The target was a J517_1871 family lipoprotein from the Stutzerimonas stutzeri group.

Target sequence: MRALNGFSAVLLAGSLTACGSHDMYSDMRHNDFPNIRAVAPPAAMVGTWTGSMGPYLATLRLEPSGSGLLCSSWNGRDTVARAKYDGQQIRAQDGSRLDVVRIDSDAMEVSAPYYGGADYMLRRDDALGEAAIYCAQQLK

Starting minibinder sequence: DKEYKEEFKKEALKVFNELVEKGLVDEKKREELLKSLENDVPDIFEDFKEGVAIFLKTVLFKI

Modelled complex:
């Protein structure tokens, strides 16, 4: 008679394990950013992109090499980190990931592959006119 | 709560040390982190570990 007292814990652990392969805490602790090889993105992805990502206003700059910066700002919580396009995802120095779902002439749809994450629409913003003040300053 | 804040500090420093060991964050950031942990620890997060990650992201990743 073992593990009967762990029934609820097993369900919770199963939930977390099944859904939590990409959570922000785990990605930060198991961060592999130095070993990620930046890959040249499609030409349409190169440039600067701004949009809301939950409470944050985010701006992404991608260079032809696939290297870039991901900046976000909310209520005095400002971050900027190096970013790399790896052929499928935008990977950030803090361990964050965004799937690139769709790209067209003036919009990029990305998806946060985390529990509670969502799809976000970024708009081309090469002049940084839509970026948060912090991000316009850091990315200019 | 004081006990919550001490556990938050402990976990944040643990993860910080891991990031420094991997070369992802400069040891020089320790003093900034300690100052932020003294002054700016949020009182409530729904998820303790996610809260630690968000906090570290905002303190450590400023180029």

All structures and binding effects described here are computed estimates that would need confirmation by experiment.

The first variant carried E11G, A53V, L56V and I63R. In the starting binder, which served as the initial reference, E11 hydrogen-bonded to target Y25, A53 sat against target M24, Y25 and M28, L56 touched target M28, and I63 lay on target V80, A81 and R82. The variant's predicted affinity was far lower than that of the reference. No reliable binding pose emerged, and the loss could not be assigned to any one swap.

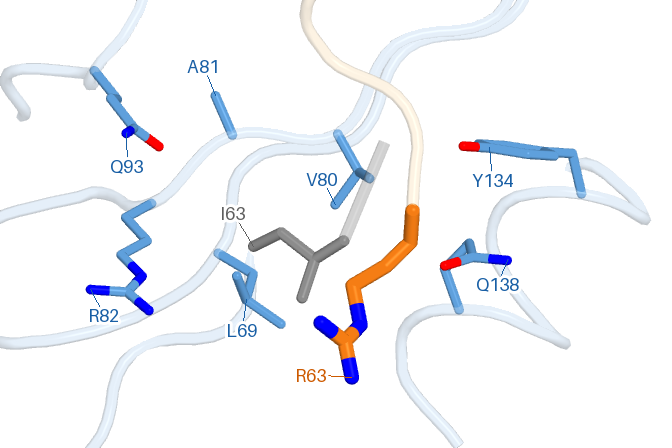
I63R near target V80, A81 and R82, with the old side chain in gray, the new one in orange and target residues in blue. The close-ups each come from a single predicted structure, whose polar contacts are dashed; the text follows the consensus of the predictions, so the two can differ.

E11W alone replaced the first-helix glutamate that both packed against and hydrogen-bonded to target Y25. With this swap, predicted binding weakened greatly. The binder could not be placed with confidence, perhaps because the bulky indole could not reproduce the carboxylate's interaction with the tyrosine.

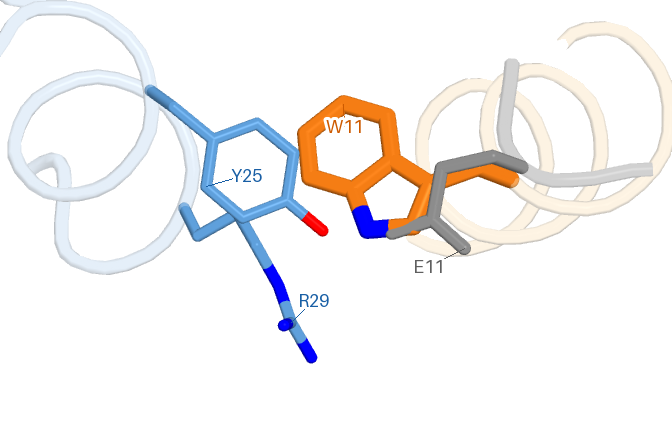
E11W, overlaid on the reference pose, beside target Y25 and R29.

K57T and F61Q altered two binder residues that met target D94. K57 formed a salt bridge with it and touched target T79, while F61 rested on target Q93 and D94 and made a main-chain hydrogen bond with target V80. Much weaker binding was computed for the pair. The pose was uncertain, and losing the charge pair, the aromatic packing or both may have been responsible.

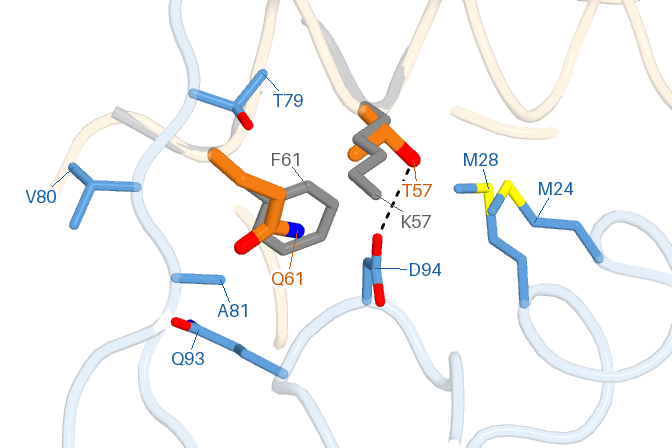
F61Q and K57T with target T79, V80, Q93 and D94.

The next variant combined V15E, A53K, T58L and K62M. Binder V15 and A53 both packed against target Y25 and M28, whereas T58 and K62 only grazed the strand around target D78. Together, the swaps were predicted to be highly detrimental to binding. No dependable complex was obtained; placing two charges against a largely nonpolar patch was a plausible cause.

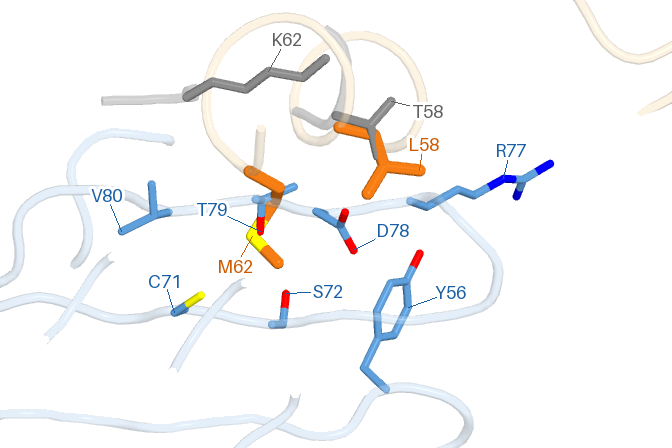
K62M and T58L, overlaid on the reference pose, along target R77, D78, T79 and V80.

N39S, K49E, T58F and K62A were then tried together. Of the original binder residues, K49 leaned on target Y25, N39 had no lasting contact, and T58 and K62 made only glancing ones. When these swaps were introduced, the modelled complex was much weaker. Its geometry was too uncertain to show why.

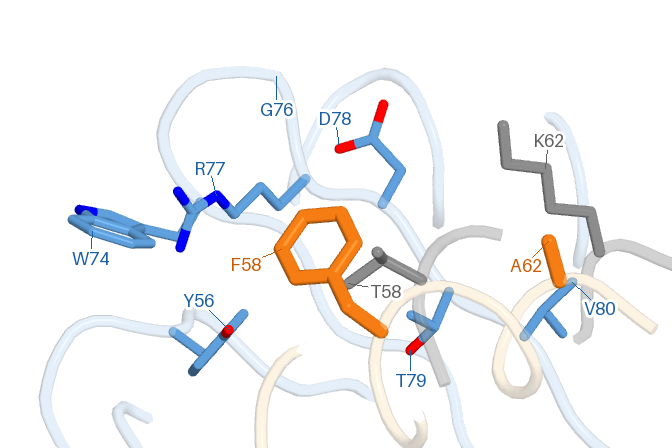
T58F and K62A, overlaid on the reference pose, near target Y56, R77, D78 and V80.

A53L and K62L put leucine in place of the alanine facing target M24, Y25 and M28 and the lysine skirting target D78, V80 and Y134. Set against the reference, this variant was predicted to be a far weaker binder. It had no well-defined pose. Leucine may have fitted poorly at position 53, although its effect was not separated from that of K62L.

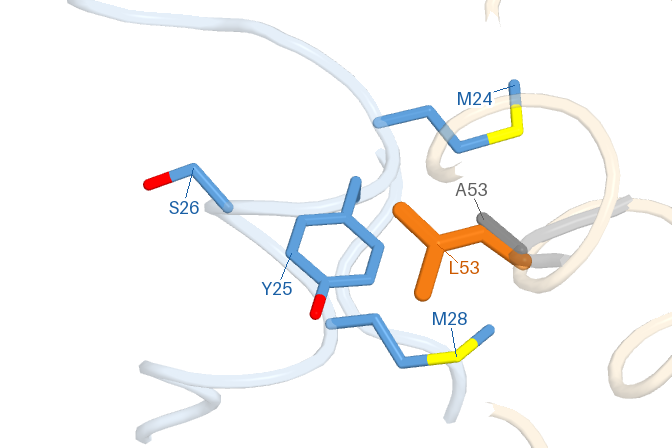
A53L, overlaid on the reference pose, facing target M24, Y25 and M28.

L24I changed a residue in the loop after the binder's first helix, where leucine packed against target N31 and P34. The variant's affinity, as computed, was far higher than that of the reference. Isoleucine kept both contacts, and its backbone gained a hydrogen bond to target Q93. Branching closer to the main chain may have helped seat the loop, though a backbone bond does not itself require isoleucine. This variant became the reference.

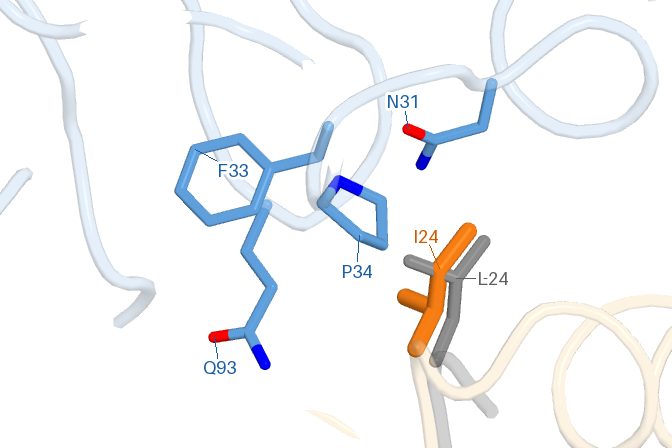
L24I among target N31, F33, P34 and Q93.

K62L was next made on its own, removing the lysine that brushed target D78, V80 and Y134. With this swap, predicted binding weakened. The leucine packed against target D78, and elsewhere binder E50 came close to the like-charged target D23. A positive side chain may have suited the neighbourhood of that D78 better than a hydrocarbon did.

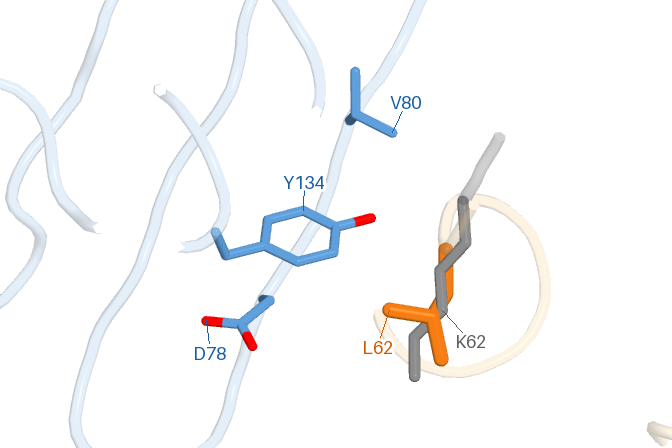
K62L beside target D78, V80 and Y134.

K49R, E50P, I54V and I63R followed. Binder K49 lay on target Y25, I54 on target M24 and I63 on target V80, while E50 scarcely reached target M24. Essentially unaltered binding was computed, and the reference was retained. R49 still touched target Y25, P50 grazed it, V54 lost steady contact, and R63 made a backbone hydrogen bond to target Y134. Small gains and losses may have cancelled.

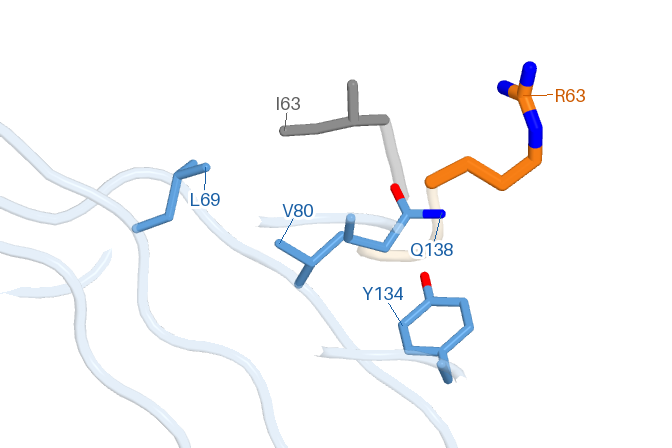
I63R near target V80, Y134 and Q138.

I54E and I63N placed polar groups where the two isoleucines had touched target M24 and V80, respectively. Applied to this binder, the pair was predicted to benefit binding, and both were carried forward. E54 hydrogen-bonded to target Y56, while N63 bonded to target Q138 and, through the backbone, to target Y134. Binder E50 also gained hydrogen bonds to the backbone of target M24 and Y25. These polar contacts together probably outweighed the approach of E50 to the negative target D23.

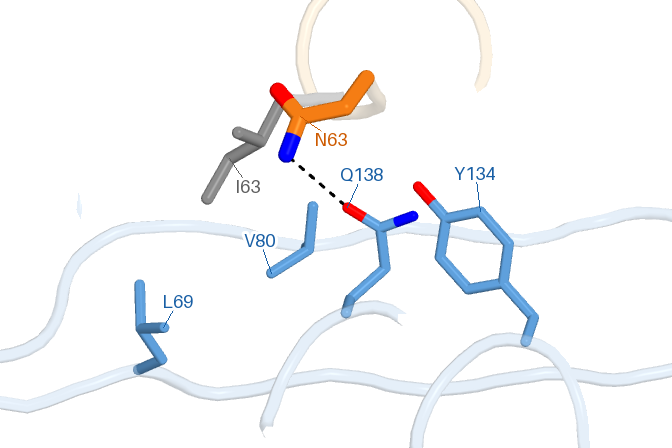
I63N near target V80, Y134 and Q138.

Another variant comprised I24L, I44D, K49E and N63Q. Binder I24 had engaged target N31, P34 and Q93, K49 target Y25, and N63 target Y134 and Q138; I44 had no stable partner. When the swaps were introduced, the predicted complex was weaker. D44 formed a salt bridge with target R77, and L24 kept the backbone bond to target Q93. However, Q63 no longer engaged target Q138, and binder E50 lost its hold on target M24, losses that the new bridge apparently did not offset.

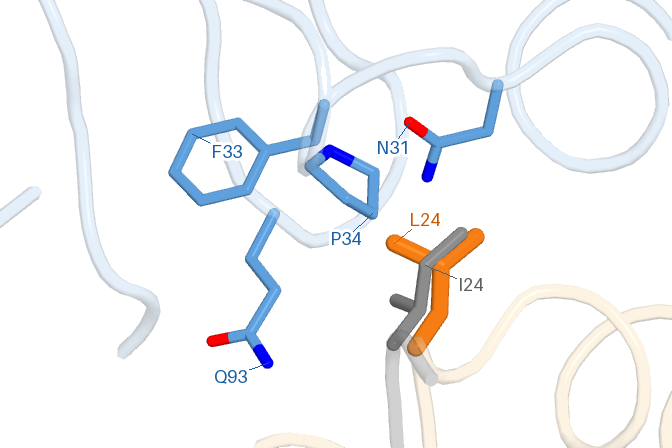
I24L among target N31, F33, P34 and Q93.

E50L replaced the third-helix glutamate that lay close to target D23 and hydrogen-bonded to the backbone of target M24 and Y25. Set against the reference, the variant was a far weaker binder in the prediction. Leucine only skimmed target M24. Although the swap removed a like-charge pairing, the carboxylate's hydrogen bonds at the start of the target helix seem to have been worth much more.

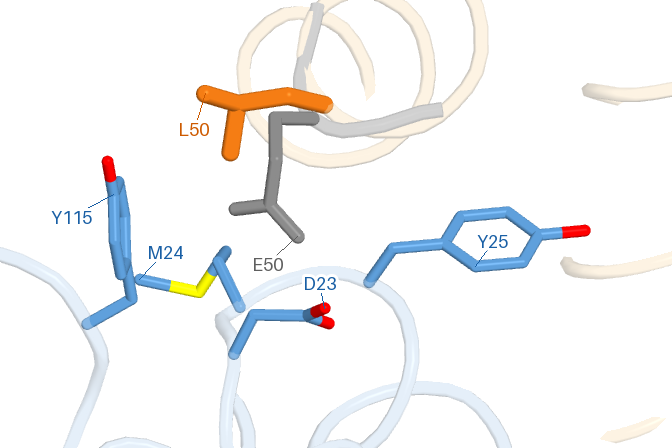
E50L beside target D23, M24 and Y25.

E50F and A53W changed the same glutamate along with the alanine against target M24, Y25 and M28. Predicted affinity was lower than that of the reference. F50 packed against target M24 and Y115, and W53 retained the alanine's partners, so a large residue could be accommodated there. Binder E11 gained a salt bridge to target R29, and binder V52 reached target Y25. The added contacts may have partly compensated for the missing E50 hydrogen bonds.

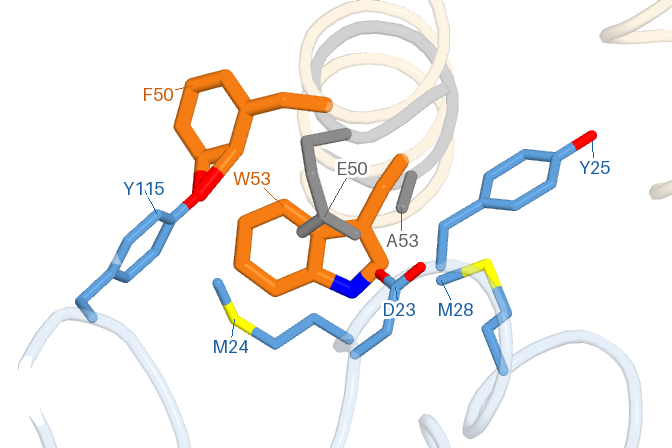
E50F and A53W with target M24, Y25, M28 and Y115.

L19M, I24V, K57D and F61E were made together. Binder L19 had touched target M28, I24 and F61 both met target Q93, and K57 paired with target D94. With these swaps, modelled binding weakened sharply. No trustworthy pose remained, possibly because two new carboxylates would have faced the acidic target D94.

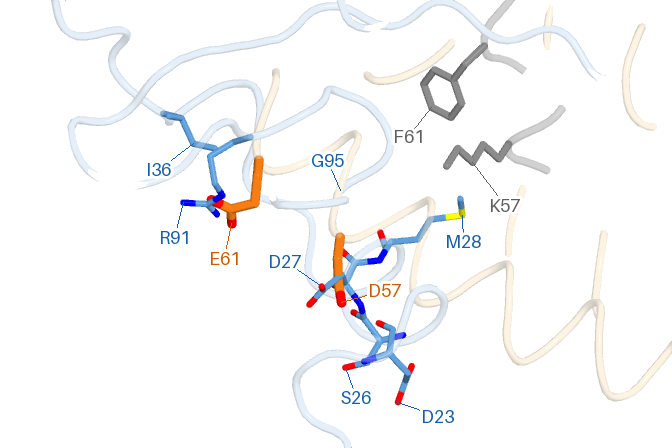
F61E and K57D, overlaid on the reference pose, with target D23, D27, M28 and R91.

The combination E11F, K22E, E54D and K62L affected three hydrogen-bonding binder residues and the lightly engaged K62. E11 had bonded to target Y25, K22 to the backbone of target R29 and N31, and E54 to target Y56. Far weaker binding was computed, without a settled pose. Phenylalanine cannot stand in for a carboxylate, nor glutamate for a hydrogen-bond donor, so several losses may have accumulated.

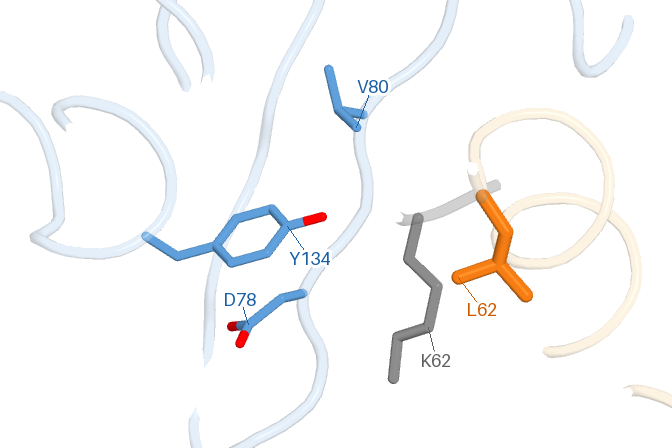
K62L, overlaid on the reference pose, beside target D78, V80 and Y134.

K14E, E50K, L56V and F61Y came next. Binder K14 had sat near the like-charged target R29, E50 bonded to target M24 and Y25, L56 touched target M28, and F61 lay on target A81, Q93 and D94. The set was predicted to be strongly detrimental to binding. The binder's placement was unresolved, but given the E50L result, removal of that glutamate was a likely contributor.

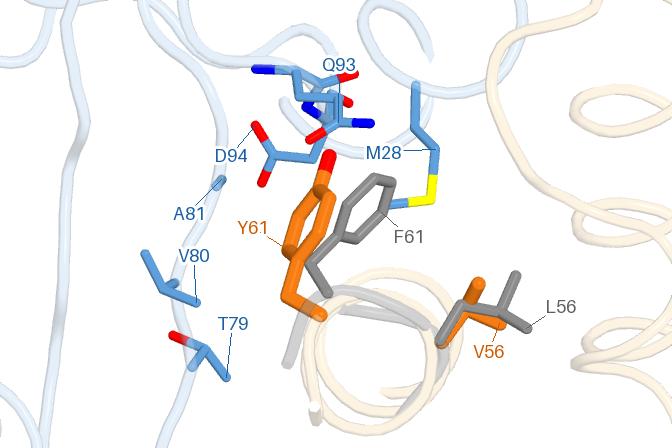
F61Y and L56V with target M28, A81, Q93 and D94.

V41I, K57R, T58V and K62R formed another variant. Binder K57 had contacted target T79 and D94, T58 and K62 grazed the strand around target D78, and V41 had no consistent partner. When the swaps were introduced, the predicted complex was tighter, and all four entered the reference. R57 lacked the salt bridge to target D94 but hydrogen-bonded to target Y56, S72, T79 and Y115. V58 packed against target R77, while I41 and R62 remained peripheral. The broad guanidinium group plausibly suited this cluster of hydroxyls, although K57R was not tested alone.

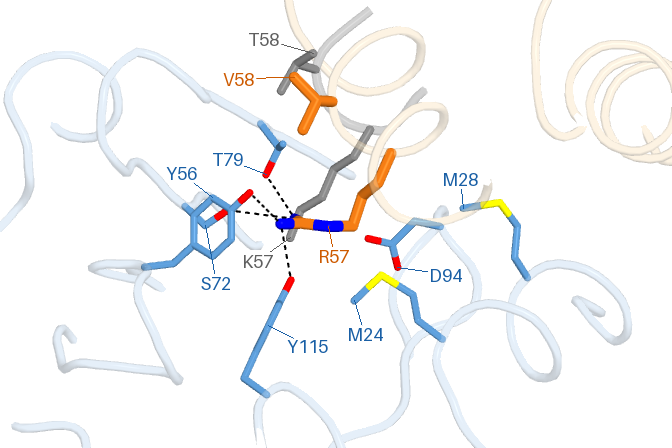
K57R and T58V with target Y56, S72, T79, D94 and Y115.

E38K reversed a charge in the binder's second helix, at a position without steady target contact. Set against the reference, this variant was predicted to be a much weaker binder. It yielded no reliable pose, and the contacts did not explain the loss.

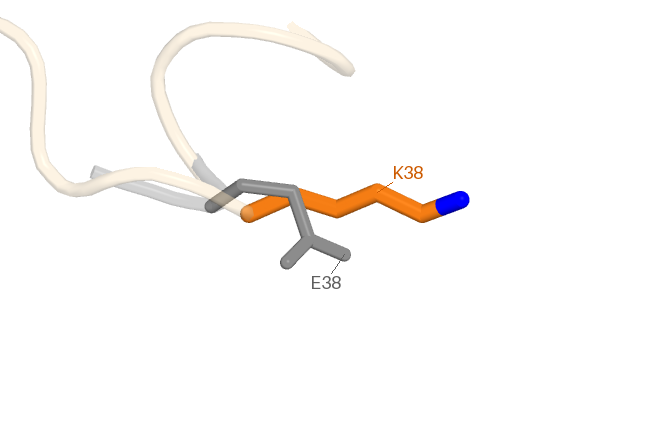
E38K, overlaid on the reference pose, with no target residue near enough to be drawn.

L34E, I44E, F45P and K49N changed the binder's second helix, the following loop and the third helix. L34 and I44 had no persistent target contacts, F45 touched target F7, and K49 lay on target Y25. Computed affinity was higher than that of the reference, and the swaps were kept. N49 still packed against target Y25, whereas E34, E44 and P45 made no steady contact. Binder R57 gained a salt bridge with target D94, suggesting an indirect benefit through a shift in how the binder sat.

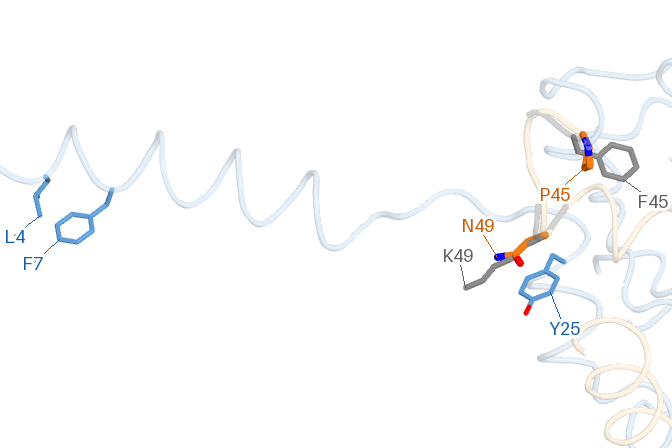
K49N and F45P with target L4, F7 and Y25.

This last variant was the best design, with a confidently modelled interface and far better predicted binding than the start. It carried L24I, L34E, V41I, I44E, F45P, K49N, I54E, K57R, T58V, K62R and I63N.

Final sequence: DKEYKEEFKKEALKVFNELVEKGIVDEKKREELEKSLENDIPDEPEDFNEGVAEFLRVVLFRN

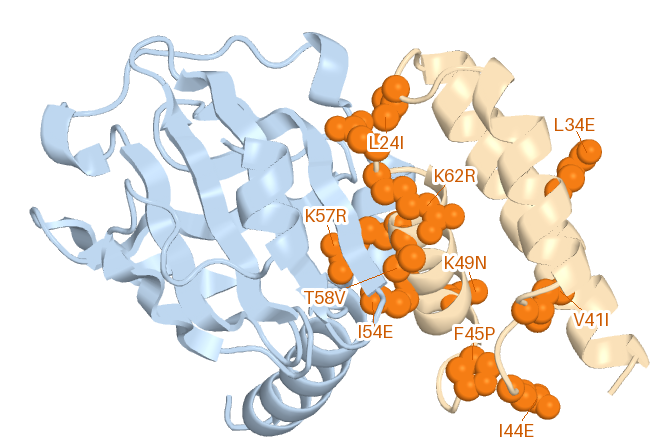
The final complex, with the target in pale blue, the binder in pale orange and the side chains that differ from the start as orange spheres.

Overall, the predictions favored a compact nonpolar centre surrounded by specific polar contacts. Binder V15, L19, A53 and L56 covered the patch around target M28, and isoleucine was preferred to leucine at binder position 24, against target N31, P34 and Q93. Along the first helix, the best design kept E11 for target Y25, E18 for a salt bridge to target R29, and K22 as a donor to the target backbone. On the third helix, the favored residues were glutamate at 50 for the backbone of target M24 and Y25, glutamate at 54 for target Y56, arginine at 57 for the target's hydroxyl cluster and D94, and valine at 58 against target R77. In the tail, aromatic F61 lay on target Q93 and D94, and the short amide of N63 reached target Q138. The preferences at 54, 57, 58 and 63 rested on combined swaps.

Single swaps argued against tryptophan at binder position 11, leucine at 50 or 62, and lysine at 38, even though that position made no steady contact. Less directly, the predictions also disfavored charged residues at 15 and 53, facing the nonpolar patch, and acidic residues at 57 and 61, beside target D94.